# Reading a minibinder's interface with a four-helix bundle

The starting design is a 63-residue minibinder that lays two helices against its target, a four-helix bundle protein from Chloroflexota.

Target sequence: MPYERLEDLRVYQTAIEIADAIWDETIHWKFFEKDTLGKQLVRAADSISANIAESYGRTGTKDVVHFLIYARGSLYETKDHLEKALRRKLVSPDRGIAILKRLAELAPALNAYITAKRKILRQRPTT

Starting binder: QDDDEDDDDEFEEEFLKFLLRLAARLFAESSSSSMSGGGGSDNVRIIKKILKLMLEILRRRSR

Backbone model:
């Protein structure tokens, strides 16, 4: 009866891939851009997977949903910072759209995962 | 009303707005600025990718 490992969880894998793509873009920015927008973008992107991992460690509690909602918040923040990077021409349109597409795929998948976890929590008796 | 459904609609709407603005910028750059070696022709390809992605999002919302 093996359970699904965190590294095999699809939303976690996608979040890691997004964070790695953002790292690969930002690591080559000039100092000012790295020290301002780059820091915030990398931190937000890394927080998506970090919050999914935190939720995974709290399986069986309502904290699961809490941390998944935090992961969703980090996804919105990542999108916002990436859009700024695109407007400021720090990321090529081709690479930026590829990352935005992955974010657009992750958002509904993460929401579906949240919904599934809420359904499980509602079905549990609270005695 | 489920908060998760509202969040999906809001995210998708903001994303569609950004994609449209990016496509418009790329179109303006490709039609008015000097050419670049391979950069300008890529804008049309990228605009097509953006439009296709927007259509995919819109089809999902209609379900």
């Amino acid at each position: 009866m093996p359970y699904e490992r965190l590294e095999d969880l699809r939303v976690y894998q996608t979040a890691i891939e997004i964070a790695d793509a953002i790292w690969d873009e930002t690591i080559h920015w000039k100092f000012f851009e790295k020290d301002t927008l780059g820091k915030q973008l990398v931190r937000a992107a890394d927080s998506i997977s970090a919050n999914i991992a935190e939720s995974y460690g709290r399986t069986g509690t309502k904290d699961v949903v809490h941390f998944l909602i935090y992961a969703r918040g980090s996804l919105y923040e990542t999108k916002d910072h990436l859009e700024k990077a695109l407007r400021r021409k720090l990321v090529s349109p081709d690479r930026g759209i590829a990352i935005l597409k992955r974010l657009a795929e992750l958002a509904p998948a993460l929401n579906a995962y949240i919904t599934a976890k809420r359904k499980i929590l509602r079905q549990r008796p609270t005695t | 009303q489920d908060d998760d459904e509202d969040d999906d609609d809001e995210f998708e709407e903001e994303f569609l707005k950004f994609l449209l603005r990016l496509a418009a910028r790329l179109f303006a750059e490709s039609s008015s600025s000097s050419m670049s070696g391979g950069g300008g022709s890529d804008n049309v390809r990228i605009i097509k990718k953006i439009l296709k992605l927007m259509l995919e999002i819109l089809r999902r919302r209609s379900r």

The binder's first helix supplies most contacts. Its Phe11, Phe15, Phe18, Leu22 and Leu26 follow a strip of target that includes Leu75, Tyr76, Leu100, Ile97 and Pro93, with salt bridges at either end. The second helix sits against target Pro93, Asp94, Ile97 and Lys101.

All structures and binding effects here are inferred by computation, not observed. Each mutant carries one or more swaps in the binder and is compared with the reference, the best design so far.

## 1. E29M

Q: Binder Glu29 forms a salt bridge with target Lys89. Should I expect E29M to leave binding intact, or change it?

A: Change it, for the worse, the prediction says. The mutant has no reliable pose, so its contacts cannot be read. Methionine may suit this charged spot poorly.

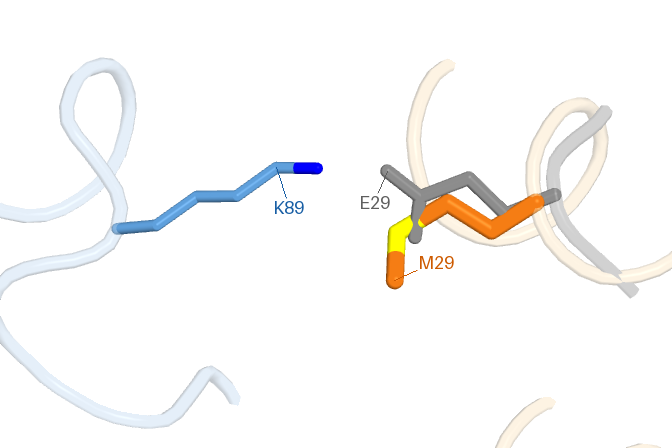
E29M laid onto the earlier pose near target Lys89, with the old side chain gray, the new one orange and target residues blue. Dashes in these pictures mark polar contacts in a single prediction; only those that persist from model to model count as bonds in the text.

## 2. F15L

Q: Binder Phe15 rests against target Lys79, Leu100 and Ala104. Does F15L disrupt association with the target?

A: No, predicted association is greatly promoted, and this mutant becomes the reference. Leu15 keeps Lys79 and Leu100 but gives up Ala104. A smaller hydrophobic side chain may let the helix settle more comfortably.

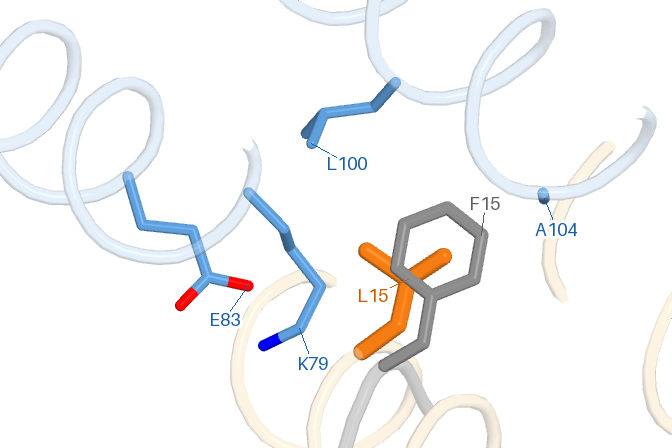
F15L with target Lys79, Glu83, Leu100 and Ala104.

## 3. L53Y

Q: Binder Leu53, in the second helix, leans on target Lys101. Does L53Y leave binding better or worse than the reference?

A: Neither; predicted binding looks about equal, so Leu53 stays. The pose changes, and Tyr53 meets target Pro108, a plausible partner for an aromatic ring.

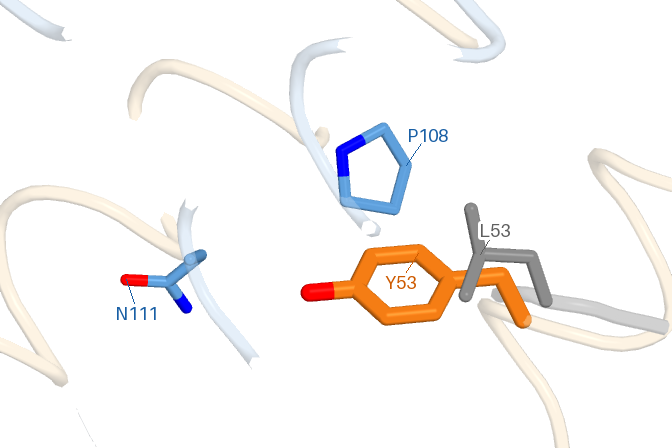
L53Y with target Pro108 and Asn111, the old binder laid onto the new pose.

## 4. E29K

Q: E29K reverses the charge of binder Glu29, the partner of target Lys89. Should I expect binding to change?

A: No, it is predicted to stay intact, and the reference stands. Lys29 sits near the like-charged Lys89, and binder Asp7 stops packing against target Arg72. The Glu29 salt bridge seems dispensable here, so its loss alone may not explain E29M.

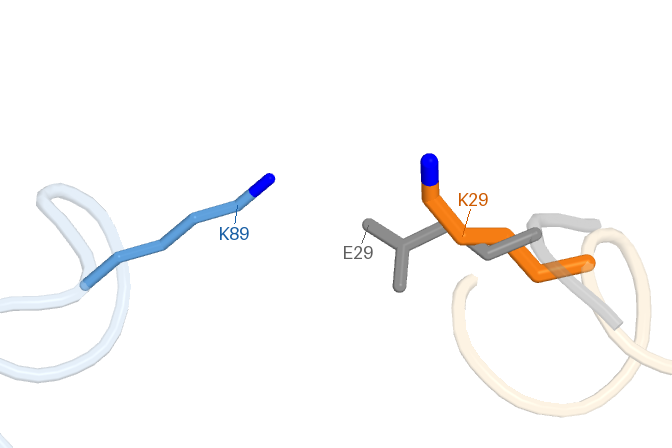
E29K beside target Lys89.

## 5. R25Y

Q: Binder Arg25 hydrogen-bonds to the backbone of target Leu86 and Arg87 and lies against Lys89. Does R25Y disrupt association?

A: No, modelled association is essentially unaffected, and Arg25 stays. Tyr25 hydrogen-bonds to Lys89, perhaps compensating as binder Leu22 and Leu26 lose touch with target Ile97 and Pro93.

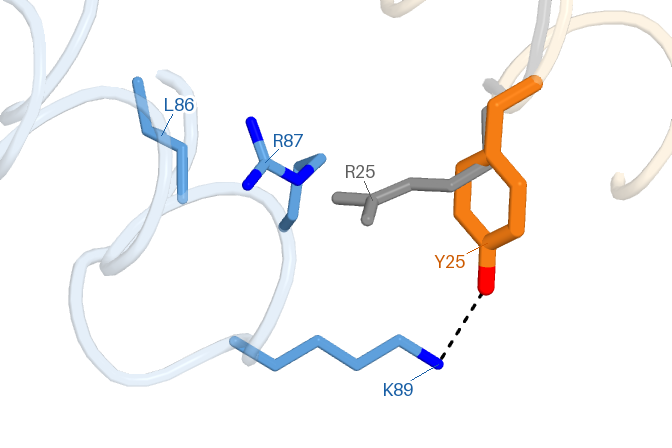
R25Y with target Leu86, Arg87 and Lys89.

## 6. F11D

Q: Binder Phe11 contacts target Leu75, Tyr76, Lys79, Leu103 and Ala107. Tell me whether F11D binds better or worse than the reference.

A: Neither; computed binding is about equal, and Phe11 stays. Asp11 still touches Tyr76 and Lys79 and gains a salt bridge to the latter. That may offset the lost ring, although binder Asp7 also lets go of target Arg72 and binder Asp8 stops packing on target Asn111.

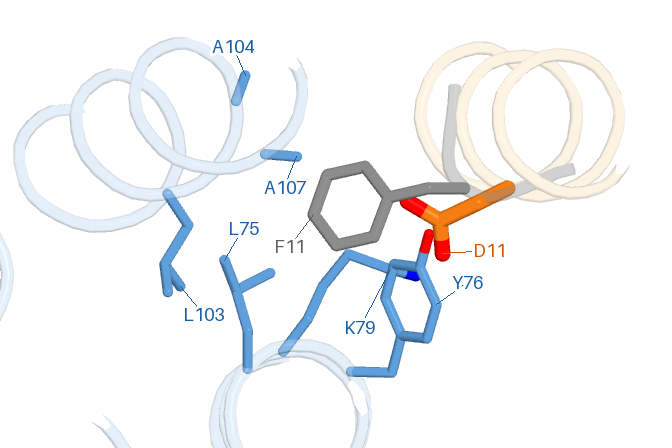
F11D with target Leu75, Tyr76, Lys79, Leu103, Ala104 and Ala107.

## 7. D4S/K49M

Q: Binder Asp4 and Lys49 form salt bridges with target Arg118 and Asp94, respectively. Should I expect D4S/K49M to leave binding intact?

A: Yes, the prediction is about level, and neither swap is kept. Ser4 hydrogen-bonds with target Asn111 and Thr115, while Met49 rests on target Ile97. These contacts may replace the bridges, but the swaps cannot be judged separately.

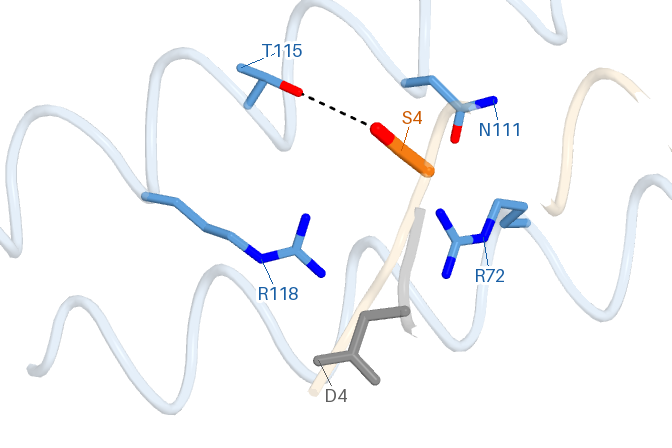
D4S with target Arg72, Asn111, Thr115 and Arg118, the old binder laid onto the new pose.

## 8. L53E

Q: L53E puts an acid in place of the binder leucine that touches target Lys101. Does it disrupt association?

A: Yes, predicted association is severely disrupted, and Leu53 stays. The pose shifts, and Glu53 meets target Pro108 instead of pairing with Lys101. Tyrosine reaches the same proline without penalty, suggesting that this position prefers a large, uncharged side chain.

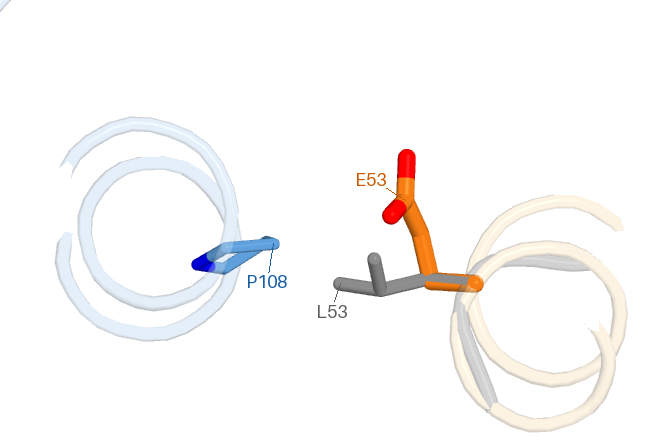
L53E with target Pro108, the old binder laid onto the new pose.

## 9. R25L

Q: Binder Arg25 reaches target Lys89 and the backbone of Leu86 and Arg87. Does R25L leave binding better or worse?

A: Worse, as modelled, so Arg25 remains. Leu25 finds no lasting partner on the target. Arginine and tyrosine both offer reach and a hydrogen-bonding tip, which this position probably needs.

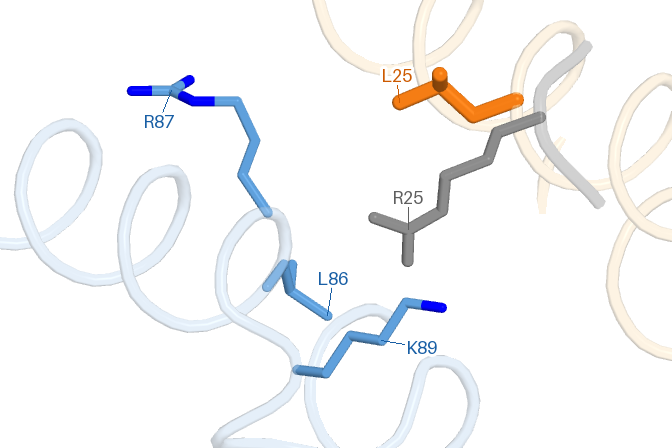
R25L with target Leu86, Arg87 and Lys89.

## 10. K49H

Q: Binder Lys49 pairs with target Asp94. Should I expect K49H to leave binding intact, or change it?

A: Leave it intact, by prediction, and the reference holds. His49 only grazes Asp94, and binder Leu26 slips off target Pro93. The Lys49 salt bridge appears to contribute little.

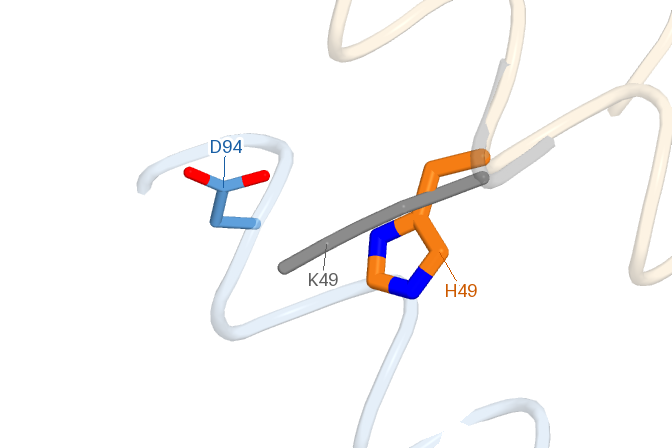
K49H beside target Asp94.

## 11. L15K

Q: Binder Leu15 nestles against target Lys79 and Leu100. Does L15K disrupt association?

A: Yes, computed association is badly disrupted, and Leu15 stays. No trustworthy pose emerges. Lysine would probably bury a charge beside Leu100 and close to the positive Lys79, a poor exchange for a compact hydrophobic group.

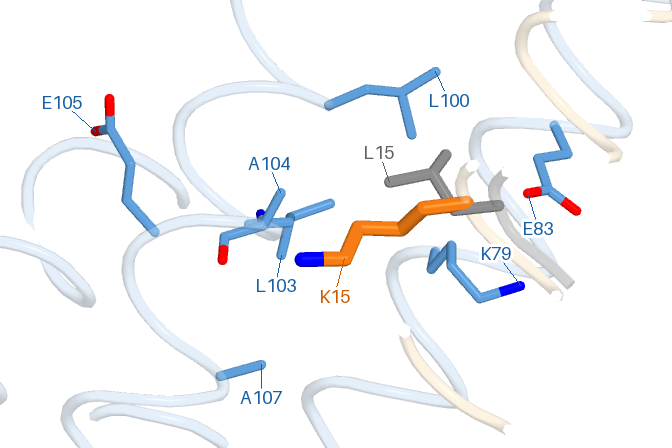
L15K laid onto the earlier pose among target Lys79, Glu83, Leu100, Leu103, Ala104, Glu105 and Ala107.

## 12. I46T

Q: Binder Ile46, in the second helix, touches target Pro93. Tell me whether I46T binds better or worse than the reference.

A: Better, the prediction says, and this mutant becomes the reference, carrying F15L and I46T. Thr46 touches the same proline, so the contacts do not explain the gain. A smaller, more polar group may suit the neighborhood of target Asp94.

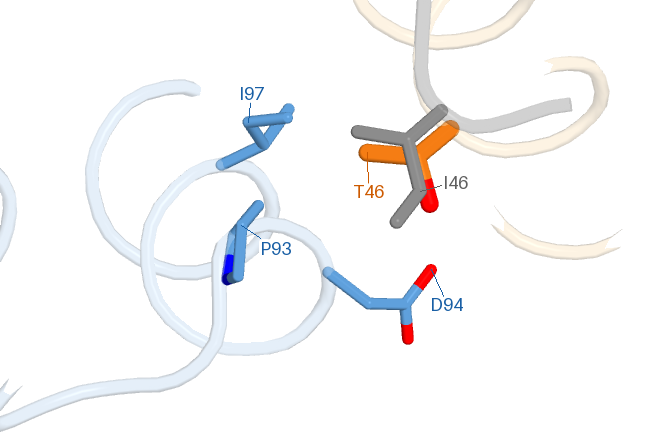
I46T with target Pro93, Asp94 and Ile97.

## 13. D3P

Q: Binder Asp3, at the start of the first helix, has no stable target contact. Should I expect D3P to change binding?

A: No, predicted binding stays intact, and Asp3 is retained. Pro3 has no stable contact either, and proline is often tolerated in a helix's first turn.

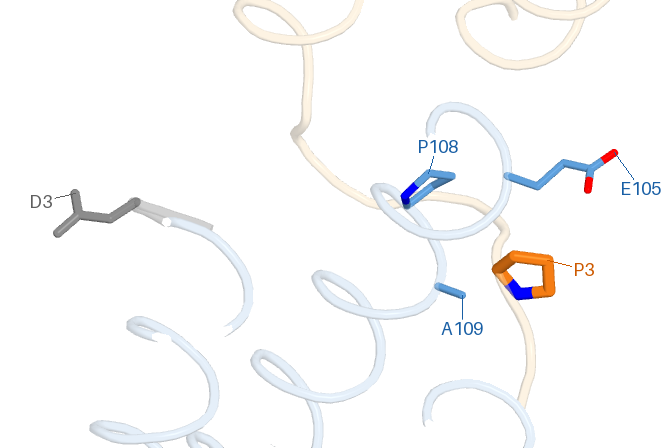
D3P with target Glu105, Pro108 and Ala109, the old binder laid onto the new pose.

## 14. E10R

Q: Binder Glu10, in the first helix, has no regular partner on the target. Does E10R disrupt association?

A: No, modelled association is unaffected, and the reference stands. Arg10 also stays clear of the target, which probably explains why reversing the charge matters so little.

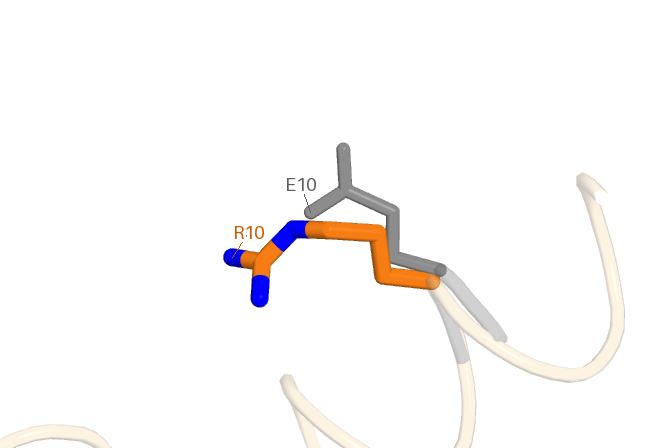
E10R, with no target residue close enough to draw.

## 15. Q1E/L53G

Q: Binder Gln1 makes no lasting target contact, while Leu53 leans on target Lys101. Does Q1E/L53G leave binding better or worse?

A: Much worse, as predicted, and neither swap is kept. Glu1 remains free, and Gly53 only brushes target Ile97. Binder Leu22 and Leu26 lose target Ile97 and Pro93, while binder Arg25 loses its bond to target Leu86 and nears the like-charged Arg87. Glycine, which removes packing and loosens helices, is the likelier cause, though it is not tested alone.

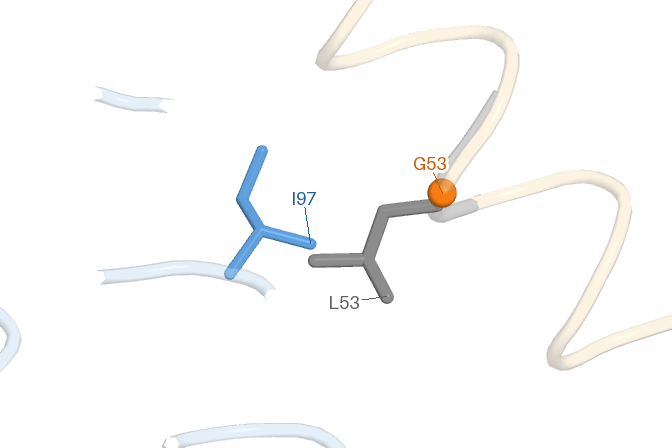
L53G with target Ile97, the old binder laid onto the new pose.

## 16. D8Q/K49D

Q: Binder Asp8 touches target Pro108 and hydrogen-bonds to Asn111, while binder Lys49 pairs with target Asp94. Should I expect D8Q/K49D to leave binding intact, or change it?

A: Change it, for the better, in the prediction, and both swaps join the reference. Gln8 keeps Pro108 and the Asn111 hydrogen bond and also reaches target Ala107. Asp49 makes no stable contact. Glutamine's longer, neutral side chain may fit better, but neither swap can be credited alone.

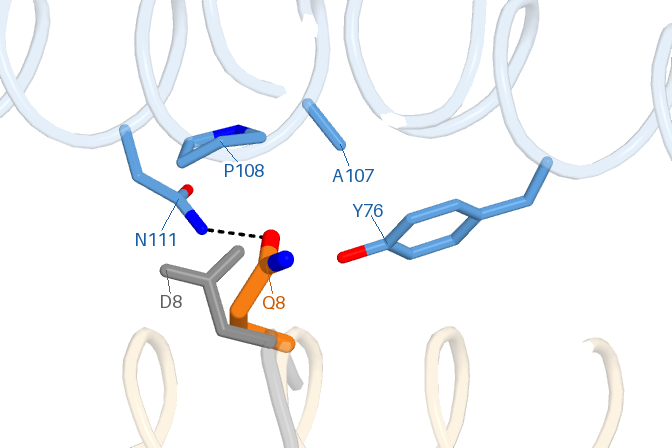
D8Q with target Tyr76, Ala107, Pro108 and Asn111.

## 17. F11W

Q: Binder Phe11 now contacts target Leu75, Tyr76, Lys79, Ala104 and Ala107. Does F11W disrupt association?

A: No, computed association is about the same, and Phe11 stays. Trp11 keeps those neighbors and adds target Leu103. The site seems to have room for a larger ring without rewarding it.

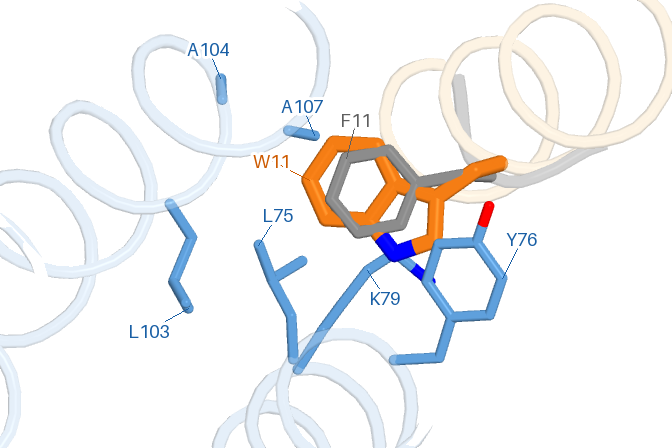
F11W with target Leu75, Tyr76, Lys79, Leu103, Ala104 and Ala107.

## What this target wants

The best design overall is D8Q/F15L/I46T/K49D. It has a confidently modelled interface and is predicted to bind far better than the start.

Final binder: QDDDEDDQDEFEEELLKFLLRLAARLFAESSSSSMSGGGGSDNVRTIKDILKLMLEILRRRSR

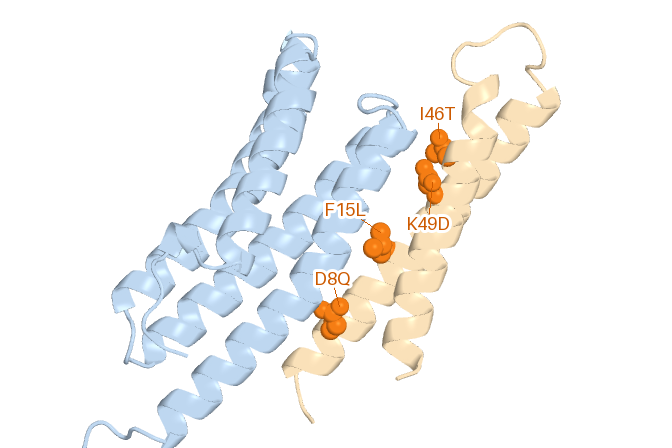
The final complex, with the target pale blue, the binder pale orange and side chains that differ from the start shown as orange spheres.

The predictions favor a hydrophobic core built around leucine at binder position 15, against target Lys79 and Leu100. Phenylalanine there fares much worse, as does lysine. Binder Phe18, Leu22, Leu26 and Ile50 extend this core across target Leu86, Leu100, Ile97 and Pro93, although no mutant tests them. Binder position 11 makes broad contact yet accepts phenylalanine, tryptophan or aspartate.

Around the core, the predictions favor a long hydrogen-bonding side chain at binder position 25, arginine or tyrosine, and a bulky, uncharged one at 53, leucine or tyrosine. They prefer threonine to isoleucine at 46, and favor Gln8 and Asp49 as a pair.

Individual salt bridges seem less important. Binder Asp4 and Asp7 pair with target Arg72, Asp4 also with Arg118, and binder Glu29 and Glu56 with target Lys89 and Lys101. Yet mutants that change position 4, 29 or 49 can hold level, as do those at the noncontacting positions 3 and 10. The binder swaps the predictions warn against are lysine at 15, leucine at 25, glutamate or probably glycine at 53, and methionine at 29, which is tested only in the starting design.